# A minibinder for a Bacillota single-stranded DNA-binding protein

Target, a single-stranded DNA-binding protein from Bacillota: MNKVMLIGRICNDLKKKYIGDSTVVQVSLAVQRRFKNSKNEYDTDFVQCELWGHNADFLEKNFSKGDMVAFEGAIRNNNYEKDGVKHYSNKIVVESVYFTGSTLMKKKQ

Starting binder: GKSKEEKLAEELLEENRENFDKMISGFARFAADSIKASGEPPEKAVKSFLKDFEADFKDDLMLFIPYVLKELRKKLRALLKQ

Backbone model:
């Protein structure tokens, strides 16, 4: 099983790119940790997400930087080599996009 | 009577019911798999999960939280009877 569920805030401007006939949008999603750290503050994880096709189109059309969103997806490799050094990284490939209550209420006001 | 915000939330829930139901189903399946793997008593584990879920997401879900909790509880109980 490879499943990720995320609720977080969009940190970047949504720029739809075209790769052949497909569309892609890259998102840095701010996800606040549940528990306070030793300084009595909530830490934030910045999760790199990637949306393709209909999901990319839907996100770019309906959301903006600063909006809360819910993602369902999977972890994929995002490895690369630069200057002979291998970099091991991950990304979330988003399979489903959902509105949160806060985003729906904000947009209708 | 209901407030203007409560009426708006009901309208938005109806317009977006499939969105919320799909999201709730995803959470419910993930949570049910975790509870089964833990070996904890199902009723205690469901109650604990829903308490934590509400605390974590009530600000994100706002006036939709009662619907989400109700449906999440219902789906979890059904999945754990299997």
């Amino acid at each position: 099983m490879n499943k990720v569920m995320l609720i977080g805030r969009i940190c970047n401007d949504l720029k739809k790119k075209y790769i052949g006939d497909s569309t892609v949008v890259q998102v840095s999603l701010a996800v606040q940790r549940r528990f306070k750290n030793s300084k009595n503050e909530y830490d934030t994880d910045f999760v790199q997400c990637e949306l393709w096709g209909h999901n990319a189109d839907f996100l770019e059309k309906n959301f903006s930087k600063g909006d809360m969103v819910a993602f369902e997806g999977a972890i994929r490799n995002n490895n690369y080599e630069k200057d002979g050094v291998k970099h091991y990284s991950n990304k979330i490939v988003v399979e489903s996009v959902y509105f949160t209550g806060s985003t729906l209420m904000k947009k209708k006001q | 009577g209901k407030s203007k915000e409560e009426k708006l939330a009901e309208e938005l829930l109806e317009e977006n019911r499939e969105n919320f139901d799909k999201m709730i189903s995803g959470f419910a399946r993930f949570a049910a798999d975790s509870i089964k793997a833990s070996g904890e008593p199902p009723e205690k584990a469901v109650k604990s999960f829903l308490k934590d879920f509400e605390a974590d997401f009530k600000d994100d879900l706002m006036l939709f939280i009662p619907y989400v909790l109700k449906e999440l509880r219902k789906k979890l109980r059904a999945l754990l009877k299997q």

The site combines a target sheet face (M5, I7, Y98), a loop bearing R34, and a C-terminal helix (G101, S102, L104, M105, K108). Binder helix 1 runs along the target's helix and sheet, helix 2 meets I7 and R34, and a loop and helix 3 cover M105.

The structures and all changes in binding come from computation, with nothing measured. Each mutant is compared with the parent, the best design up to that point.

## The sheet face around target Y98 and I7

N19->H/D59->A/D60->E is predicted to bind worse. In the parent, binder N19 lies against target Y98 and F99 and hydrogen-bonds to the F99 backbone. Binder D59 grazes target S102, while D60 rests on target I7 and forms backbone hydrogen bonds with G101 and S102. The mutant has no reliable pose, so the responsible substitution is unclear.

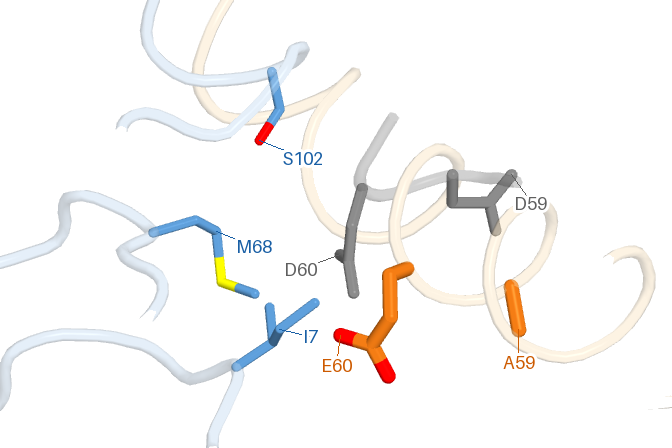
Binder D60->E and D59->A, overlaid on the parent's pose near target I7, M68 and S102, with old side chains gray, new ones orange and target residues blue. Here and below, any dashes link polar atoms that lie close in one sampled model; only those that persist from model to model count as bonds in the text.

M23->Y gives a predicted loss. Binder M23 sits against target Y98, and with tyrosine the binding mode becomes uncertain. A flexible methionine may fit where a rigid ring cannot.

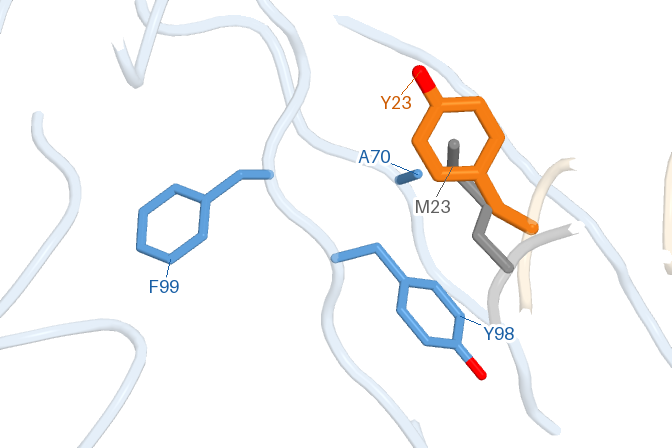
Binder M23->Y beside target A70, Y98 and F99.

N19->F/G26->I/M62->N is predicted to diminish binding. Phenylalanine lacks the amide of N19, isoleucine adds bulk where G26 skims target M5, and asparagine shortens the side chain covering target S102 and M105. Any of these could explain why the mutant cannot be placed with confidence.

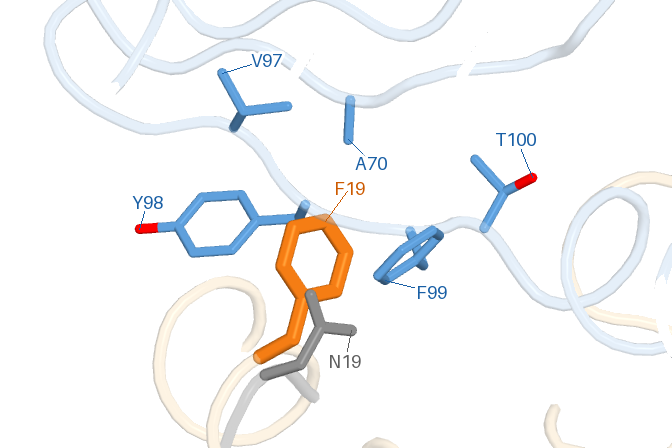
Binder N19->F, overlaid on the parent's pose near target A70 and V97 to T100.

For F20->L/F27->L, the prediction is weaker binding. Binder F20 contacts target L104, and F27 lies over target M5 and I7. The new pose is unresolved, but leucines may be too small to cover these hydrophobic patches.

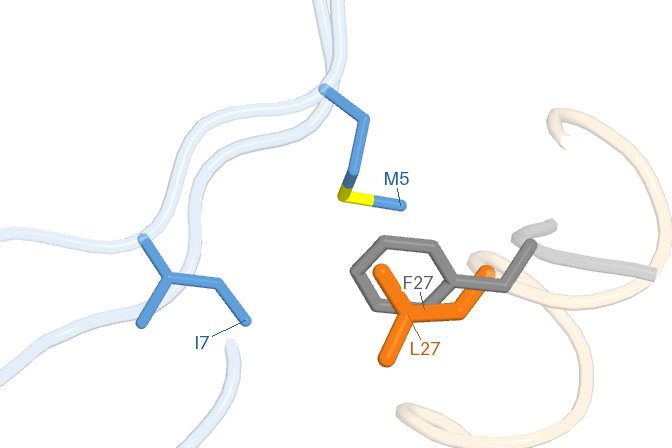
Binder F27->L with target M5 and I7.

E5->L/N19->Y is a predicted loss. Binder E5 only brushes target M105, so the lost N19 amide beside target F99 seems the likelier cause, though no dependable pose supports this.

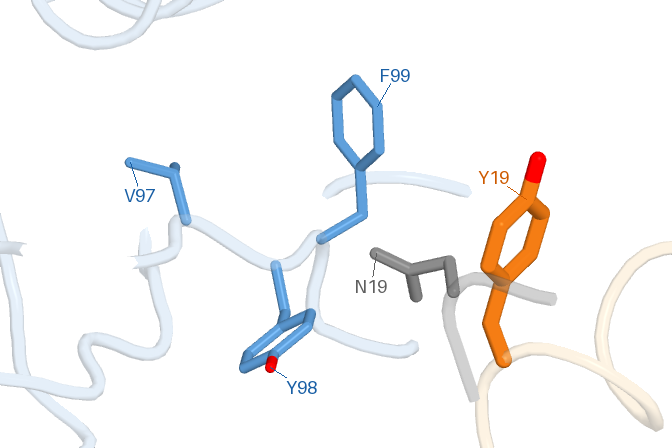
Binder N19->Y, overlaid on the parent's pose near target V97, Y98 and F99.

N19->D/F27->M is predicted to bind worse. Aspartate matches asparagine in size but cannot donate a side-chain hydrogen bond, and methionine removes the ring over target M5 and I7. With the pose in doubt, either may matter, and the starting design remains the parent.

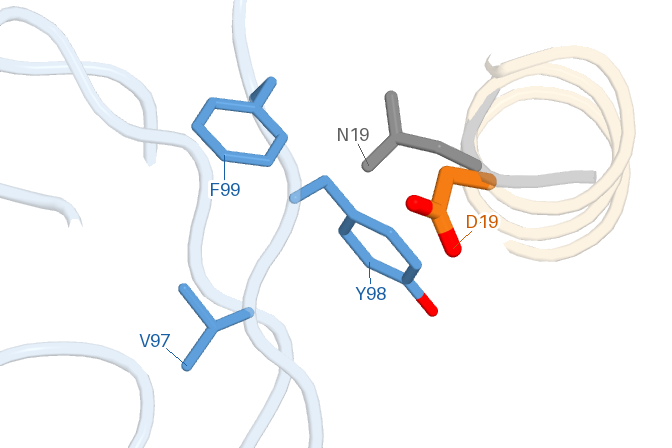
Binder N19->D next to target V97, Y98 and F99.

## Binder position 22 and the acidic contacts

K22->G is predicted to boost binding and becomes the parent. The lysine leans on target Y98, whereas glycine hardly reaches it. Reduced contact does not by itself explain a gain, but removing the side chain may let helix 1 settle more comfortably beside the ring.

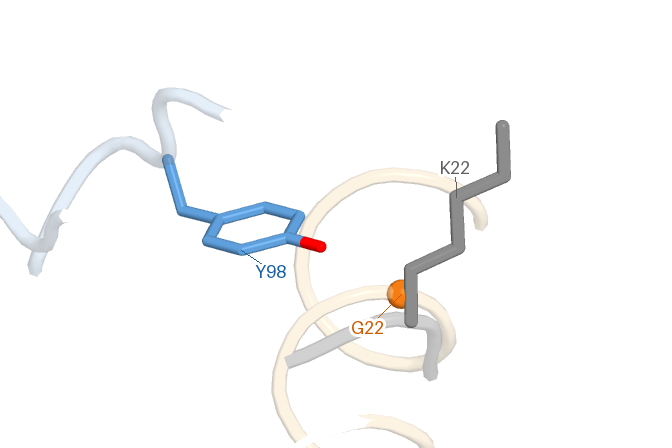
Binder K22->G beside target Y98.

G22->W/D60->Y brings a large predicted loss. Tryptophan adds bulk beside target Y98. Tyrosine replaces an aspartate that, in this parent, touches target I7 and M68 and bonds to G101 through its backbone. No trustworthy pose emerges, and crowding at either spot is plausible.

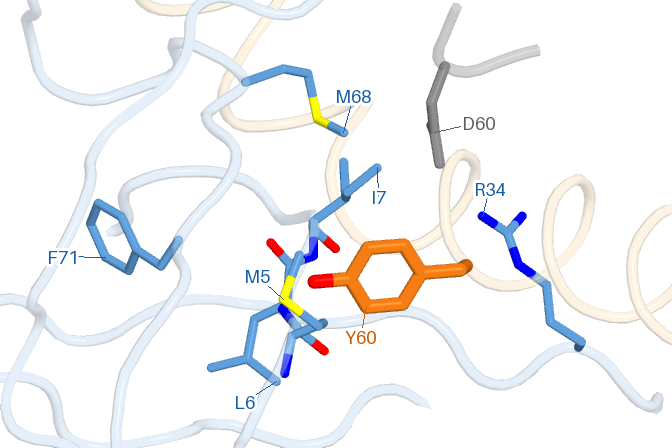
Binder D60->Y, overlaid on the parent's pose near target M5, L6, I7, R34, M68 and F71.

E15->H/D56->Q is predicted to diminish binding. Binder E15 forms a salt bridge with target K108, and D56 lies against target R34. The mutant's placement is uncertain, but losing two acids that face basic residues probably reduces electrostatic attraction.

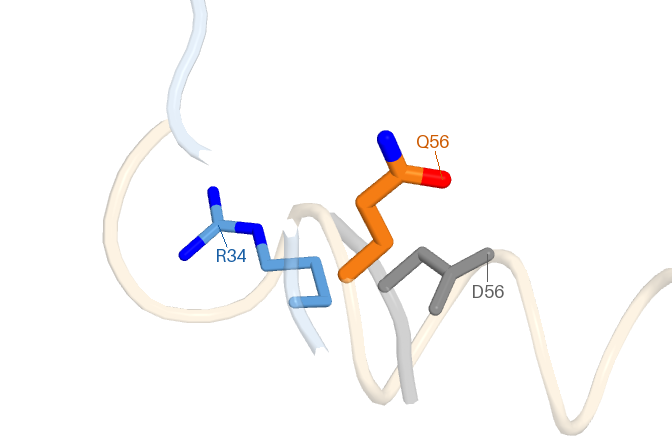
Binder D56->Q with target R34.

E15->R/D60->K is predicted to bind far worse. Both substitutions reverse a charge, one opposite target K108 and the other by target I7 and M68, near R34. Repulsion is a reasonable guess in the absence of a settled pose.

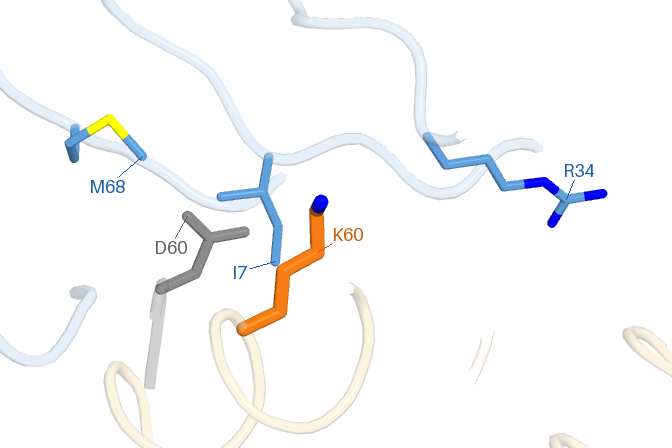
Binder D60->K among target I7, R34 and M68.

## The target's N-terminus and central site

K7->L/F30->I yields a predicted gain, and both substitutions carry forward. Binder position 7 has no lasting target contact with either residue. F30 touches target K3, while I30 reaches both K3 and M5. The branched side chain may suit this strand better, although it is not tested alone.

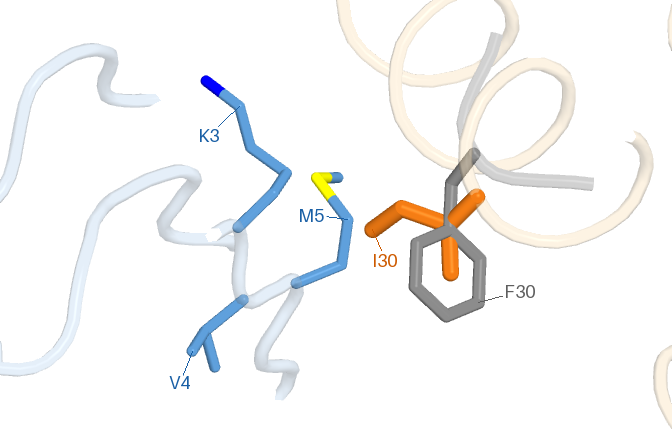
Binder F30->I with target K3, V4 and M5.

With N19->Q/D60->Y/M62->Q, the predicted loss is large. Glutamine lengthens the amide beside target F99, tyrosine adds a ring by target I7, and position 62 turns polar over target G101, S102 and M105. The pose is again unreliable. Every mutant with a large or positive residue at binder position 60 shows a large predicted loss, which points to that position without isolating it.

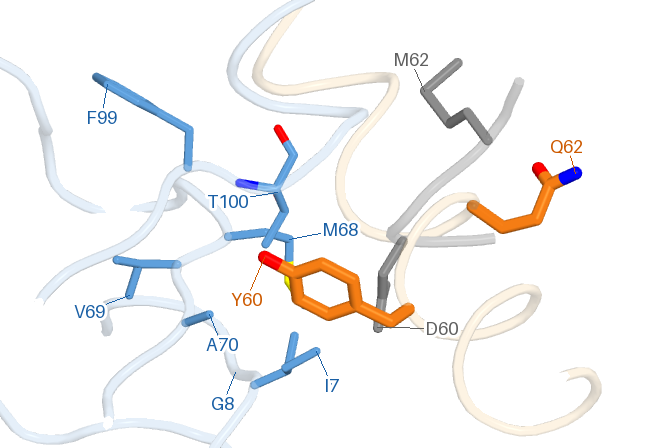
Binder D60->Y and M62->Q, overlaid on the parent's pose near target I7, G8, M68, V69, A70, F99 and T100.

S25->G/D33->E/K81->A is predicted to bind better and is the next parent. Binder positions 25 and 81 make no persistent target contact before or after, and E33 touches target M1 as D33 does. Binder I30 adds a contact with target V4, suggesting a small shift of helix 1 that cannot be assigned to one substitution.

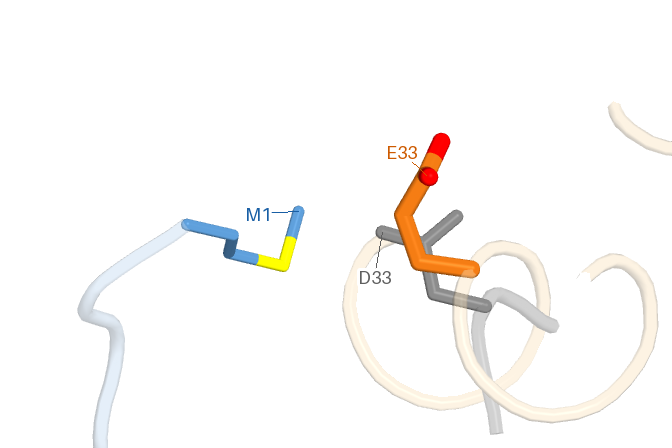
Binder D33->E beside target M1.

## The target's C-terminal helix

L12->N is predicted to diminish binding sharply. Binder L12 nestles among target L104, M105 and K108, but asparagine keeps only K108. Binder L8 also loses its contact with M105. A short polar side chain apparently cannot hold this hydrophobic cluster together.

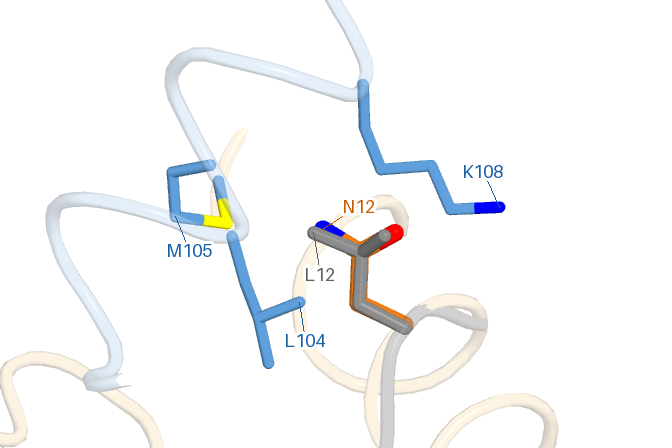
Binder L12->N with target L104, M105 and K108.

L8->F/E33->Y gives a predicted loss. Binder position 8 still meets target M105 and K108, and position 33 still meets target M1. The rings gain no new partners, and the contacts do not explain the decline.

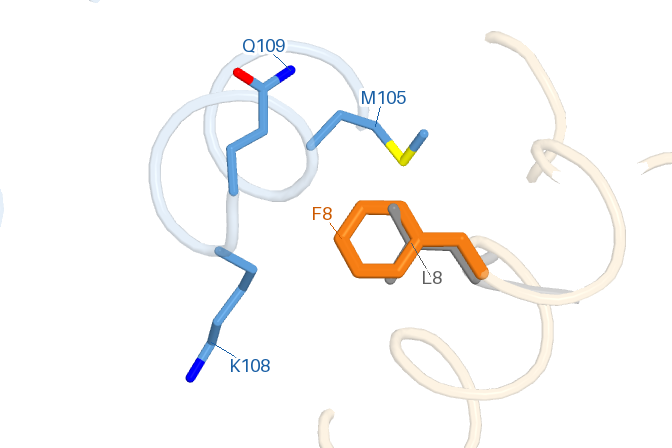
Binder L8->F near target M105, K108 and Q109.

## Binder helix 2 and target R34

S48->K/F57->Y is predicted to boost binding, and both substitutions are kept. Binder position 48 has no sustained target contact either way. Y57 retains the phenylalanine's contact with target I7 and also reaches R34. A ring with a polar tip may suit this border between hydrophobic and charged surface, though K48 could also contribute.

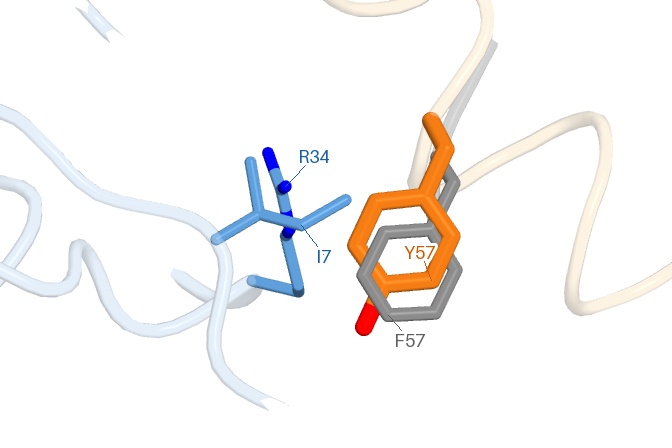
Binder F57->Y with target I7 and R34.

## The complex as a whole

The best design carries K7->L/K22->G/S25->G/F30->I/D33->E/S48->K/F57->Y/K81->A. It is predicted to bind far better than the start, with a confidently modelled interface.

Final binder: GKSKEELLAEELLEENRENFDGMIGGFARIAAESIKASGEPPEKAVKKFLKDFEADYKDDLMLFIPYVLKELRKKLRALLAQ

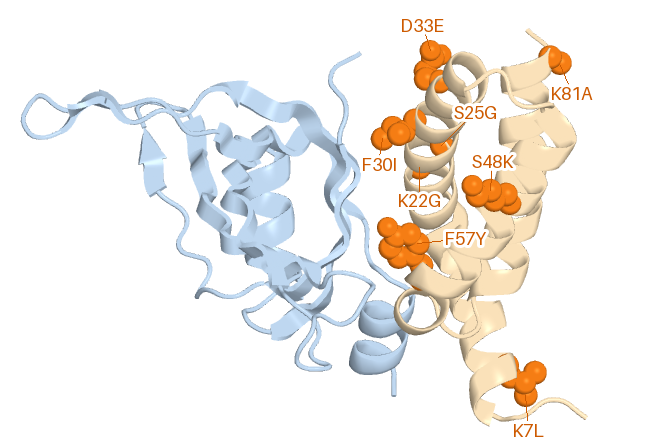
The whole final complex, with the target pale blue, the binder pale orange and side chains that differ from the start as orange spheres.

The predictions favor hydrophobic cover on two target surfaces. Binder L8, L12, F20, M62 and F64 surround the helix bearing L104 and M105, while M23, F27, I30 and Y57 cover the strands. The clearest evidence comes from single substitutions, which favor leucine over asparagine at 12, methionine over tyrosine at 23, and glycine over lysine at 22.

Polar contacts complete the modelled interface. Binder N19 hydrogen-bonds to the target F99 backbone, the G22 backbone bonds to target Y98, and R29 pairs with target E72. Binder D56 lies against target R34, and D60 forms a salt bridge with it while bonding through its backbone to G101 and S102.

The predictions lean toward keeping asparagine at binder position 19, aspartate at 60, and acids at 15 and 56, though these are only changed alongside other positions. They disfavor polar replacements in the hydrophobic cluster, added bulk beside target Y98 or at binder position 60, and positive charge facing target R34 or K108.